Reshaping an antibody against a Dysgonomonas winged helix-turn-helix protein

The target is a winged helix-turn-helix domain-containing protein from Dysgonomonas: MENFIRSNAENIWELLCERGQMTIRQIGEHTHCRDAIIFMSIGYLVKEDKINIEDKSGTLYFESRNTITEIYY

The starting antibody Fv, numbered sequentially along each chain, is: VH: EVQLVQSGAEVKKPGESLKISCQAFGYDLTSSRIEWIRQMPGQGLEWIGLIFFNRGITNYNENFKGQATLSADKSSSTAYLQWSSLKASDTAMYFCARRPGSDVTDNWLAYWGQGTMVTVSS VL: DVVMTQTPLSLPVTPGEPASISCTSGQSLLYSDGNNRLHWYLQKPGQSPKLLIYKASNRYSGVPDRFSGSGSGTDFTLKISRVEAEDVGVYFCSQHTNMRTTFGQGTKLEIK

The two are predicted to dock like this:
């Protein structure tokens, strides 16, 4: 079970790195995980200091805590 | 089909800097990541780091923080590896590589550049 | 970082004979979808590494069926049923946990 939660957390973390800020609903749409598993995975990521959580008018948004370099256009 | 083409071989002196490029063809890089790996002569593969092309997020091997810098140019579909203050021990073949697609679960390195040989000698 | 340990590091083989390479991971590579995210590459002399096996047991396109992968969790094996001269090179396993890639040390397969 612990490997199951850890691996889902990792998939979510990589998804956030790829796509940016997401809500629980958006994470569910991409991962096809039940909300309970998503919340456990978020808890794991918080413990690991890998995620930021922002409350925007009562809706929670999640994004990765990574170093960002400039992208040239 | 995806192709990664790297810049040509370089000969450097200790203390100089390096910038090598990896240009992607045949596939959109904006939703994927590029990984960089080096191989010293006669040695195994040593991961340097990765960059998410679209968002500029990087993750580095701790041994190379402060030396290696990854960047990207979306307009030319090109990723760059910069290396500051080269030492003779940085003599190696440098590779870029990428995953098959944007699915985070498909994490094998399906596509590799041809390599850039960097020789650092006094 | 997750340590990947390969054995043997040197593998001299007579042509036509089988070969077996072991790769052990410092943590489980079994993910929630039931797949092991352990991959094998062959680097032929003078070339870039090329993918052989993905997800522990799936042959990549163009890879001969004499190559097979097996294992789960932390212990994985690459087998070659009958070694051919073209199989000479260095074999690497890889893992990609926590957005950090590590490789095994490499197994140099050579013809005796």
């Amino acid at each position: 079970m612990e490997n199951f939660i850890r691996s889902n957390a990792e998939n979510i973390w990589e998804l956030l790195c790829e796509r940016g800020q997401m809500t629980i609903r958006q994470i569910g749409e991409h991962t096809h995980c039940r909300d309970a598993i998503i919340f456990m995975s978020i808890g794991y990521l918080v413990k690991e200091d890998k995620i930021n959580i922002e409350d925007k008018s009562g809706t929670l948004y999640f994004e990765s805590r990574n170093t960002i370099t400039e992208i040239y256009y | 089909e995806v192709q990664l083409v790297q810049s040509g071989a370089e000969v450097k002196k200790p203390g100089e800097s390096l910038k090598i490029s990896c240009q992607a063809f045949g596939y959109d890089l904006t939703s994927s990541r590029i990984e960089w790996i080096r191989q010293m002569p006669g040695q195994g593969l040593e991961w340097i780091g990765l960059i998410f092309f679209n968002r500029g997020i990087t993750n580095y091997n701790e041994n190379f923080k402060g030396q290696a810098t990854l960047s990207a140019d979306k307009s030319s579909s090109t990723a760059y590896l910069q290396w500051s203050s080269l030492k003779a021990s940085d003599t190696a073949m440098y590779f870029c590589a990428r995953r098959p697609g944007s699915d985070v679960t498909d994490n094998w390195l399906a596509y590799w550049g041809q390599g850039t040989m960097v020789t650092v000698s006094s | 970082d997750v340590v990947m340990t390969q054995t043997p590091l040197s593998l001299p083989v007579t042509p036509g004979e089988p070969a077996s390479i072991s790769c052990t991971s410092g943590q489980s590579l079994l993910y929630s979808d039931g797949n092991n995210r352990l991959h094998w590459y062959l680097q032929k002399p003078g070339q870039s590494p090329k993918l052989l096996i993905y997800k522990a047991s799936n042959r990549y396109s163009g890879v001969p069926d004499r190559f097979s992968g097996s294992g789960s969790g932390t212990d994985f094996t690459l087998k070659i049923s009958r070694v051919e001269a073209e199989d000479v090179g260095v074999y690497f396993c890889s893992q990609h946990t926590n957005m950090r890639t590590t490789f095994g040390q490499g197994t140099k397969l050579e013809i005796k």

All structures and binding effects described here are computed predictions, not measurements.

The first candidate swaps heavy-chain phenylalanine 53 to leucine and light-chain histidine 96 to tyrosine, which appears to improve predicted binding. His96 only grazes the target's Glu14, whereas the longer Tyr96 packs against it and forms a hydrogen bond. Position 53 merely brushes the target's Ile71 either way, although neighboring heavy-chain Asn54 gains a hydrogen bond to the backbone of target Glu18. The tyrosine is the likelier contributor, but the swaps are not tested apart. This candidate becomes the template, the design on which further swaps are made.

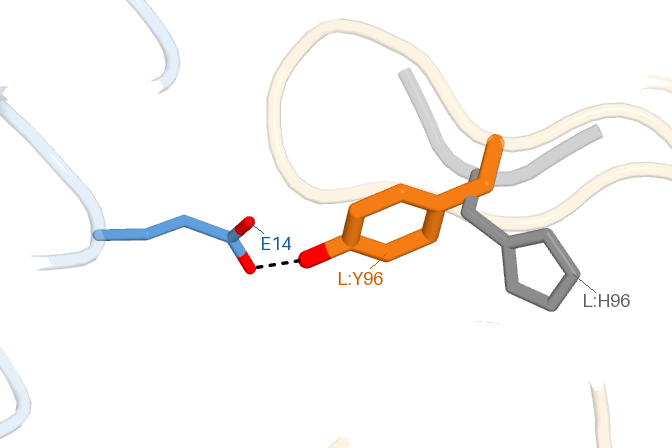
Light-chain histidine 96 to tyrosine beside target Glu14, with the old side chain gray, the new one orange and target residues blue. Here and below, any dashes link polar atoms that lie close in one sampled model; the discussion ignores those that don't recur across predictions.

Next come heavy-chain isoleucine 57 to threonine, light-chain tyrosine 31 to phenylalanine and light-chain aspartate 33 to proline. Scoring predicts better binding. In CDR-H2, Thr57 keeps isoleucine's packing on target Cys17 and Asn66, gives up Ile68, and adds a hydrogen bond to the Cys17 backbone. A small, branched side chain with a hydroxyl seems to suit this spot. Phe31 loses tyrosine's hydrogen bond to target Glu10, but light-chain Arg37 now forms a salt bridge with that glutamate. Position 33 has no lasting contact before or after. All three swaps join the template.

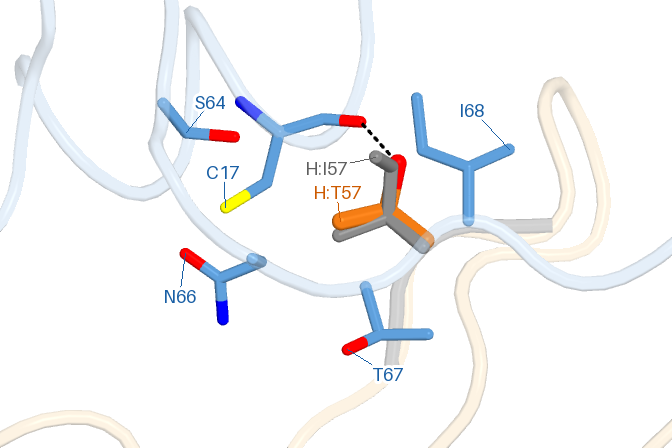
Heavy-chain isoleucine 57 to threonine among target Cys17, Ser64, Asn66, Thr67 and Ile68.

A candidate combining heavy-chain leucine 53 to isoleucine and threonine 57 to isoleucine with light-chain phenylalanine 31 to tyrosine and methionine 99 to phenylalanine is predicted to bind worse. Flexible Met99 lies against target Trp13, Glu14 and Cys17. The rigid ring keeps Trp13 but otherwise reaches toward Glu10, Tyr44, Leu45, Glu48 and Lys50. The antibody shifts, and heavy-chain Gly56 and Thr58 lose their backbone pairing with target Thr69 and Thr67. Ile57 also forfeits the hydrogen bond to Cys17. The new packing apparently cannot repay these losses, and the template stands.

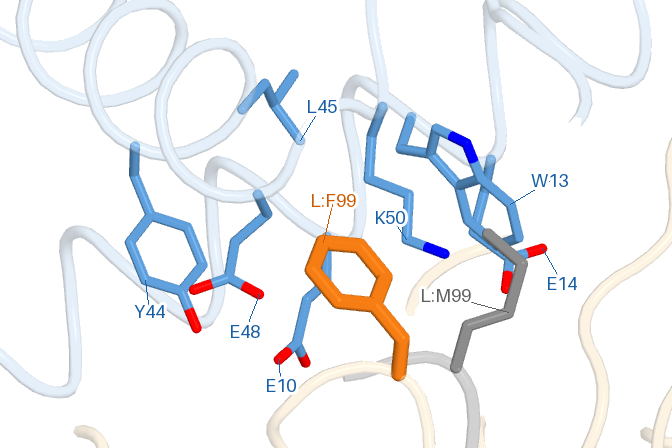
Light-chain methionine 99 to phenylalanine with target Glu10, Trp13, Glu14, Tyr44, Leu45, Glu48 and Lys50.

With heavy-chain arginine 33 to tryptophan and light-chain arginine 37 to leucine, the modelled candidate looks like a far worse binder than the template. The model finds no reliable placement for it. In the template, Arg33 forms a salt bridge with target Glu14 and Arg37 with Glu10. Neither replacement is charged, so the likely problem is leaving this acidic helix face without positive partners.

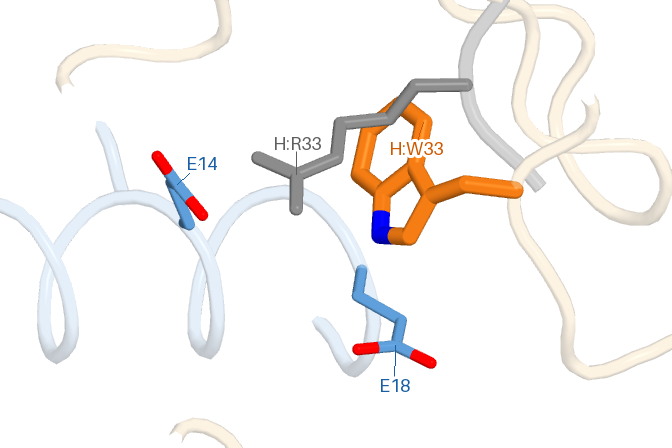
Heavy-chain arginine 33 to tryptophan near target Glu14 and Glu18.

Four heavy-chain swaps follow: serine 31 to phenylalanine, serine 32 to leucine, arginine 99 to lysine and threonine 105 to valine. Together they appear to improve computed binding. Ser31 in CDR-H1 scarcely reaches target Glu18, while Phe31 packs on both Glu18 and Arg19, whose long side chains offer carbon surface for a ring to rest on. Leu32 and Lys99 make no lasting contact, and Val105 just brushes target Asn11. Elsewhere, heavy-chain Thr57 picks up target Ile68 and Val104 picks up Glu14. Phe31 offers the clearest explanation, though it is not isolated, and all four swaps are carried forward.

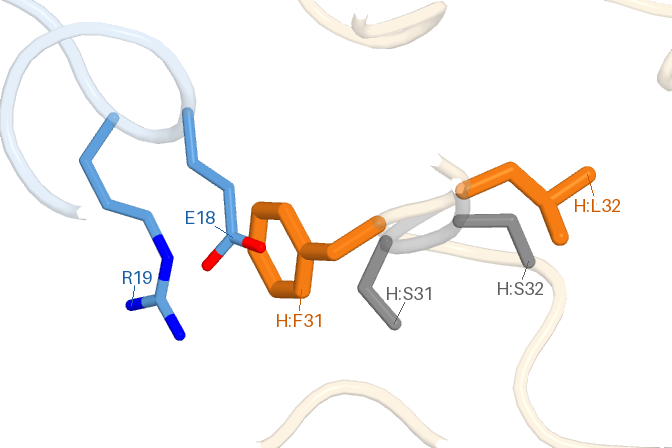
Heavy-chain serine 31 to phenylalanine and serine 32 to leucine near target Glu18 and Arg19.

Scoring heavy-chain asparagine 59 to serine with serine 102 to proline predicts much poorer binding. Ser59 loses a faint contact with target Asn66, and position 102 in CDR-H3 skims Glu18 either way. Such small changes do not explain so large a drop. Proline may distort the loop, and packing does disappear elsewhere, at heavy-chain Ile51, Thr57 and Val104. Neither swap is kept.

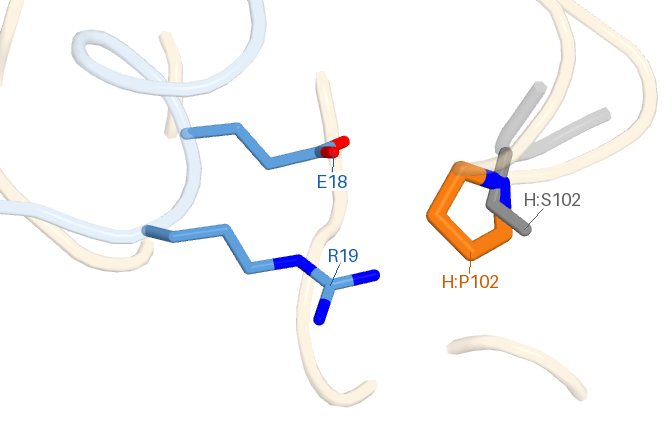
Heavy-chain serine 102 to proline near target Glu18 and Arg19.

The candidate with heavy-chain arginine 33 to tyrosine and leucine 53 to phenylalanine is expected to bind far worse. No dependable complex emerges. Phe53 is the residue the starting antibody carries, at the fringe of the interface, so suspicion falls on position 33. Tyrosine can donate a hydrogen bond, but it cannot balance the charge of target Glu14 as arginine does.

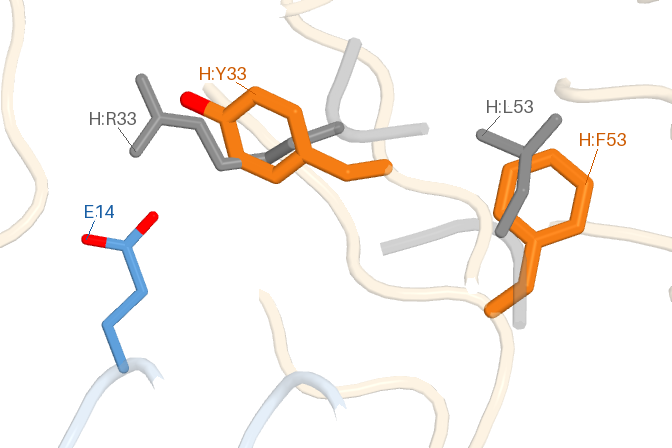
Heavy-chain arginine 33 to tyrosine and leucine 53 to phenylalanine, shown with target Glu14.

Swapping heavy-chain isoleucine 51 to proline and light-chain leucine 30 to asparagine gives what is predicted to be a much worse binder. Its position on the target is uncertain. In the template, Ile51 packs on target Thr69, and the Leu30 backbone hydrogen-bonds to Asn3. Asparagine could in principle keep a backbone bond, so the damage may be to loop shape: proline could disturb the strand entering CDR-H2, and a polar residue could unsettle CDR-L1.

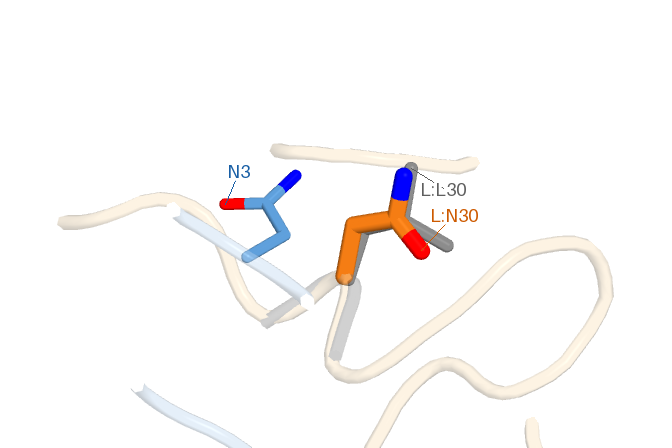
Light-chain leucine 30 to asparagine near target Asn3, with the variant overlaid on the template's pose.

The next candidate carries heavy-chain phenylalanine 31 to serine and serine 102 to glycine, plus light-chain phenylalanine 31 to tyrosine and tyrosine 60 to phenylalanine. These appear to impair predicted binding. Light-chain Tyr31 keeps the packing on target Arg6, Ser7 and Glu10 and adds hydrogen bonds to Ser7 and Glu10. Heavy-chain Ser31, however, gives up the ring's packing on Glu18 and Arg19, and heavy-chain contacts with target Ile68 and Thr69 thin out. Gly102 and Phe60 make no lasting contact. The lost packing seems to outweigh the added bonds, so the template stays.

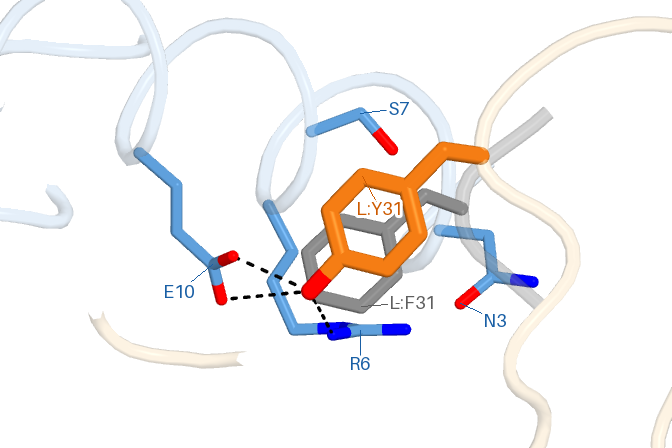
Light-chain phenylalanine 31 to tyrosine beside target Asn3, Arg6, Ser7 and Glu10.

Scoring heavy-chain phenylalanine 31 to serine and glycine 56 to leucine, together with light-chain phenylalanine 31 to tyrosine, predicts far poorer binding. Ser31 now hydrogen-bonds to target Glu18 and Tyr31 again bonds to Glu10. But Leu56 loses glycine's backbone pairing with target Thr69, and heavy-chain Thr57 comes away from Asn66 and Ile68. Both swaps at position 31 also occur in the previous, milder setback, which points toward Leu56. Glycine may permit a backbone shape that leucine resists.

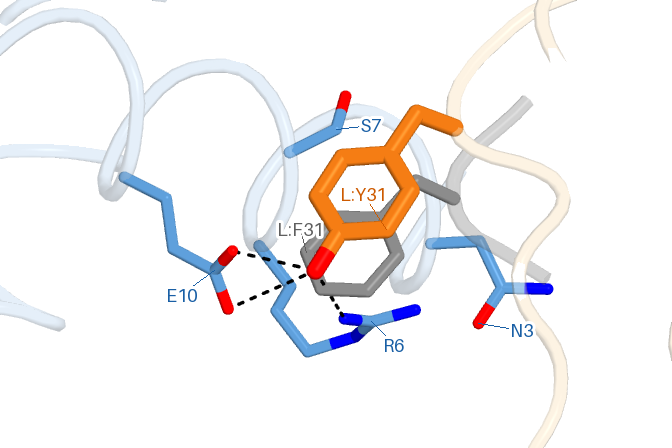
Light-chain phenylalanine 31 to tyrosine in this candidate, with target Asn3, Arg6, Ser7 and Glu10.

With heavy-chain isoleucine 51 to serine and arginine 55 to lysine, the antibody is predicted to bind worse. Serine seems too small to reach target Thr69 as isoleucine does. Lys55 still packs on target Arg19 and Gly20 but loses Glu18. Since the charge is preserved, any cost there may reflect the loss of arginine's broad, flat tip. Both swaps are dropped.

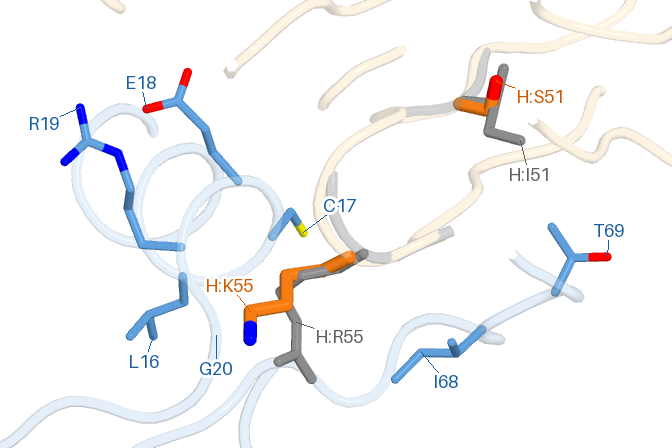
Heavy-chain arginine 55 to lysine and isoleucine 51 to serine, with target Leu16 to Gly20, Ile68 and Thr69.

A candidate with heavy-chain phenylalanine 31 to threonine, arginine 33 to glycine and threonine 57 to glycine looks, as modelled, like a far worse binder than the template. The model cannot settle on a placement. The swaps remove the ring on target Glu18 and Arg19, the charge facing Glu14 and the hydroxyl near Cys17, so no single loss can be blamed.

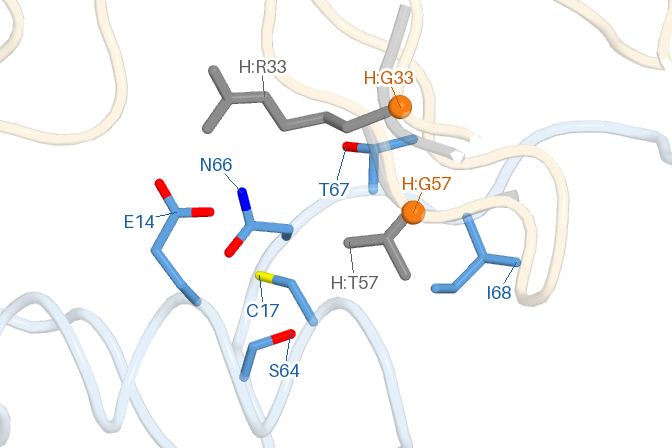
Heavy-chain threonine 57 to glycine and arginine 33 to glycine, overlaid on the template's pose with target Glu14, Cys17, Ser64 and Asn66 to Ile68.

Heavy-chain phenylalanine 31 to lysine and isoleucine 51 to histidine, with light-chain tyrosine 96 to serine and threonine 97 to lysine, appear to impair computed binding severely. There is no trustworthy structure to inspect. The lysines might seem suited to nearby target Glu18 and Glu10, but Lys31 would also face target Arg19. Ser96 is probably too short to reach Glu14, and His51 replaces a nonpolar contact with Thr69. Extra positive charge does not rescue this combination.

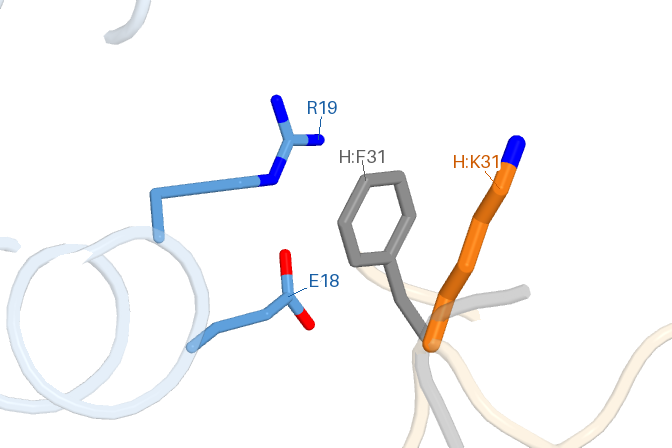
Heavy-chain phenylalanine 31 to lysine near target Glu18 and Arg19, overlaid on the template's pose.

Scoring heavy-chain arginine 33 to aspartate, threonine 58 to aspartate and serine 102 to glycine, with light-chain arginine 37 to asparagine, predicts much poorer binding. No convincing complex forms in the model. Asp33 would set a negative charge against target Glu14, and Asn37 cannot form the salt bridge with Glu10. Asp58 replaces a threonine that hydrogen-bonds to the target's Thr67 backbone and packs on Thr69. Any of these could be costly.

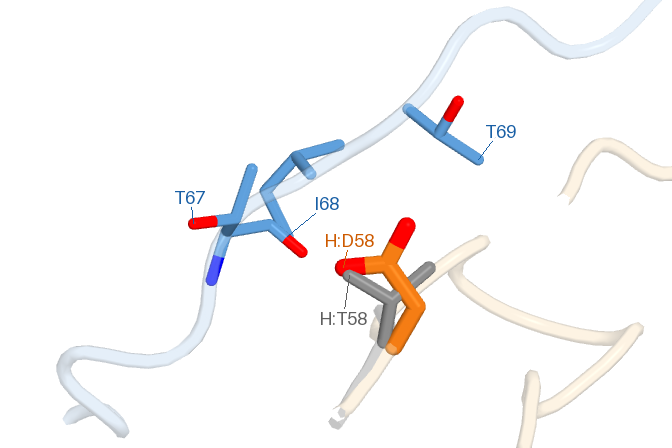
Heavy-chain threonine 58 to aspartate by target Thr67, Ile68 and Thr69, overlaid on the template's pose.

The candidate with heavy-chain threonine 58 to glycine and valine 105 to histidine, plus light-chain arginine 37 to tyrosine, is expected to bind far worse. Gly58 loses all of threonine's hydrogen bonds to target Asn66 and Thr67, even those made through the backbone, which suggests the side chain helps hold the strand in place. Tyr37 loses the Glu10 salt bridge and, like His105, only grazes target Asn11. The antibody shifts, and heavy-chain Gly56 unpairs from target Thr69.

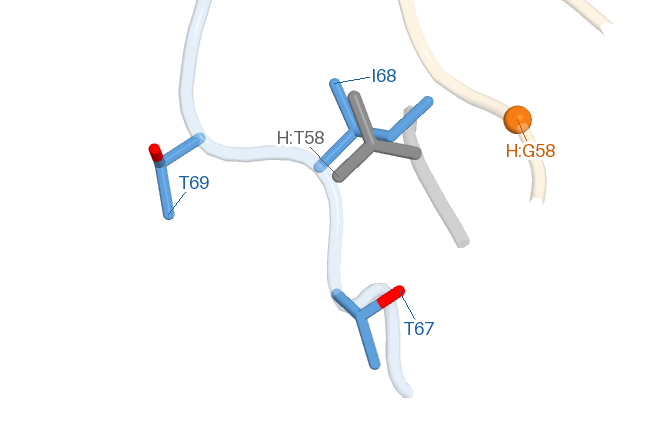
Heavy-chain threonine 58 to glycine beside target Thr67, Ile68 and Thr69.

Heavy-chain threonine 57 to isoleucine with light-chain tyrosine 96 to tryptophan yields what is predicted to be a much worse binder. Ile57 packs only on target Cys17 and loses the hydrogen bond to its backbone. Trp96 still packs on and hydrogen-bonds to target Glu14, yet heavy-chain Arg33 loses its salt bridge there. The larger ring may crowd the other partners of that glutamate, so a swap can keep its own contacts and still cost its neighbors theirs.

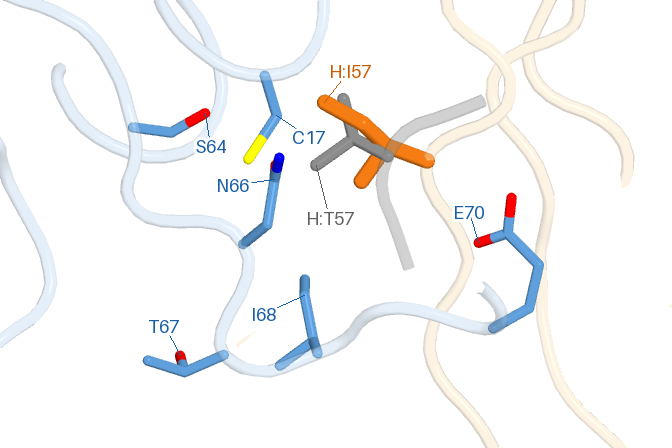
Heavy-chain threonine 57 to isoleucine among target Cys17, Ser64, Asn66, Thr67, Ile68 and Glu70.

The best design is the template left by the fifth candidate, with a confidently modelled interface and far better predicted binding than the start. It carries heavy-chain Phe31, Leu32, Leu53, Thr57, Lys99 and Val105, and light-chain Phe31, Pro33 and Tyr96.

Its sequence is: VH: EVQLVQSGAEVKKPGESLKISCQAFGYDLTFLRIEWIRQMPGQGLEWIGLIFLNRGTTNYNENFKGQATLSADKSSSTAYLQWSSLKASDTAMYFCARKPGSDVVDNWLAYWGQGTMVTVSS VL: DVVMTQTPLSLPVTPGEPASISCTSGQSLLFSPGNNRLHWYLQKPGQSPKLLIYKASNRYSGVPDRFSGSGSGTDFTLKISRVEAEDVGVYFCSQYTNMRTTFGQGTKLEIK

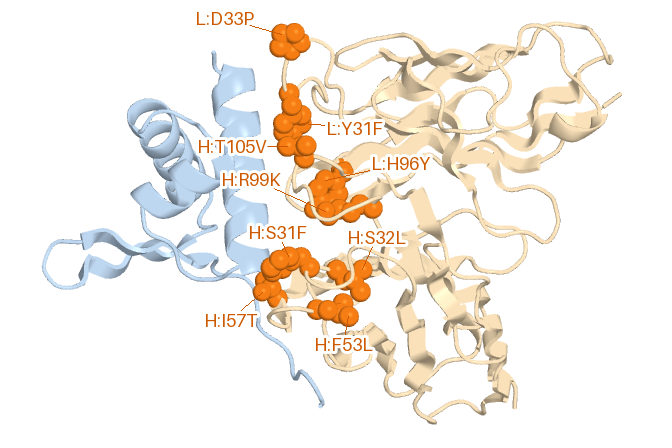
The final complex, with the target pale blue, the antibody pale orange and side chains that differ from the start as orange spheres.

Against this target, the predictions favor arginines facing the acidic helix: heavy-chain Arg33 for target Glu14 and light-chain Arg37 for Glu10. Every candidate replacing either has far poorer predicted binding, though always alongside other swaps. Around them, the models favor light-chain Tyr96 on target Glu14, flexible light-chain Met99 across Trp13, Glu14 and Cys17, and phenylalanine at position 31 of both chains, covering Glu18 and Arg19 from the heavy chain and Arg6, Ser7 and Glu10 from the light.

The target's tail, from Asn66 to Tyr73, is held largely by backbone pairing with CDR-H2 and the heavy-chain framework at Ala72 and Lys74. Here the predictions favor nonpolar Ile51, Gly56, and hydroxyl-bearing Thr57 and Thr58, with Arg55 lying over target Glu18 to Gly20. They disfavor removing the arginines' charge, putting bulk or proline at heavy-chain positions 56 and 51 respectively, enlarging light-chain residues 96 and 99, and trading established packing for an extra hydrogen bond.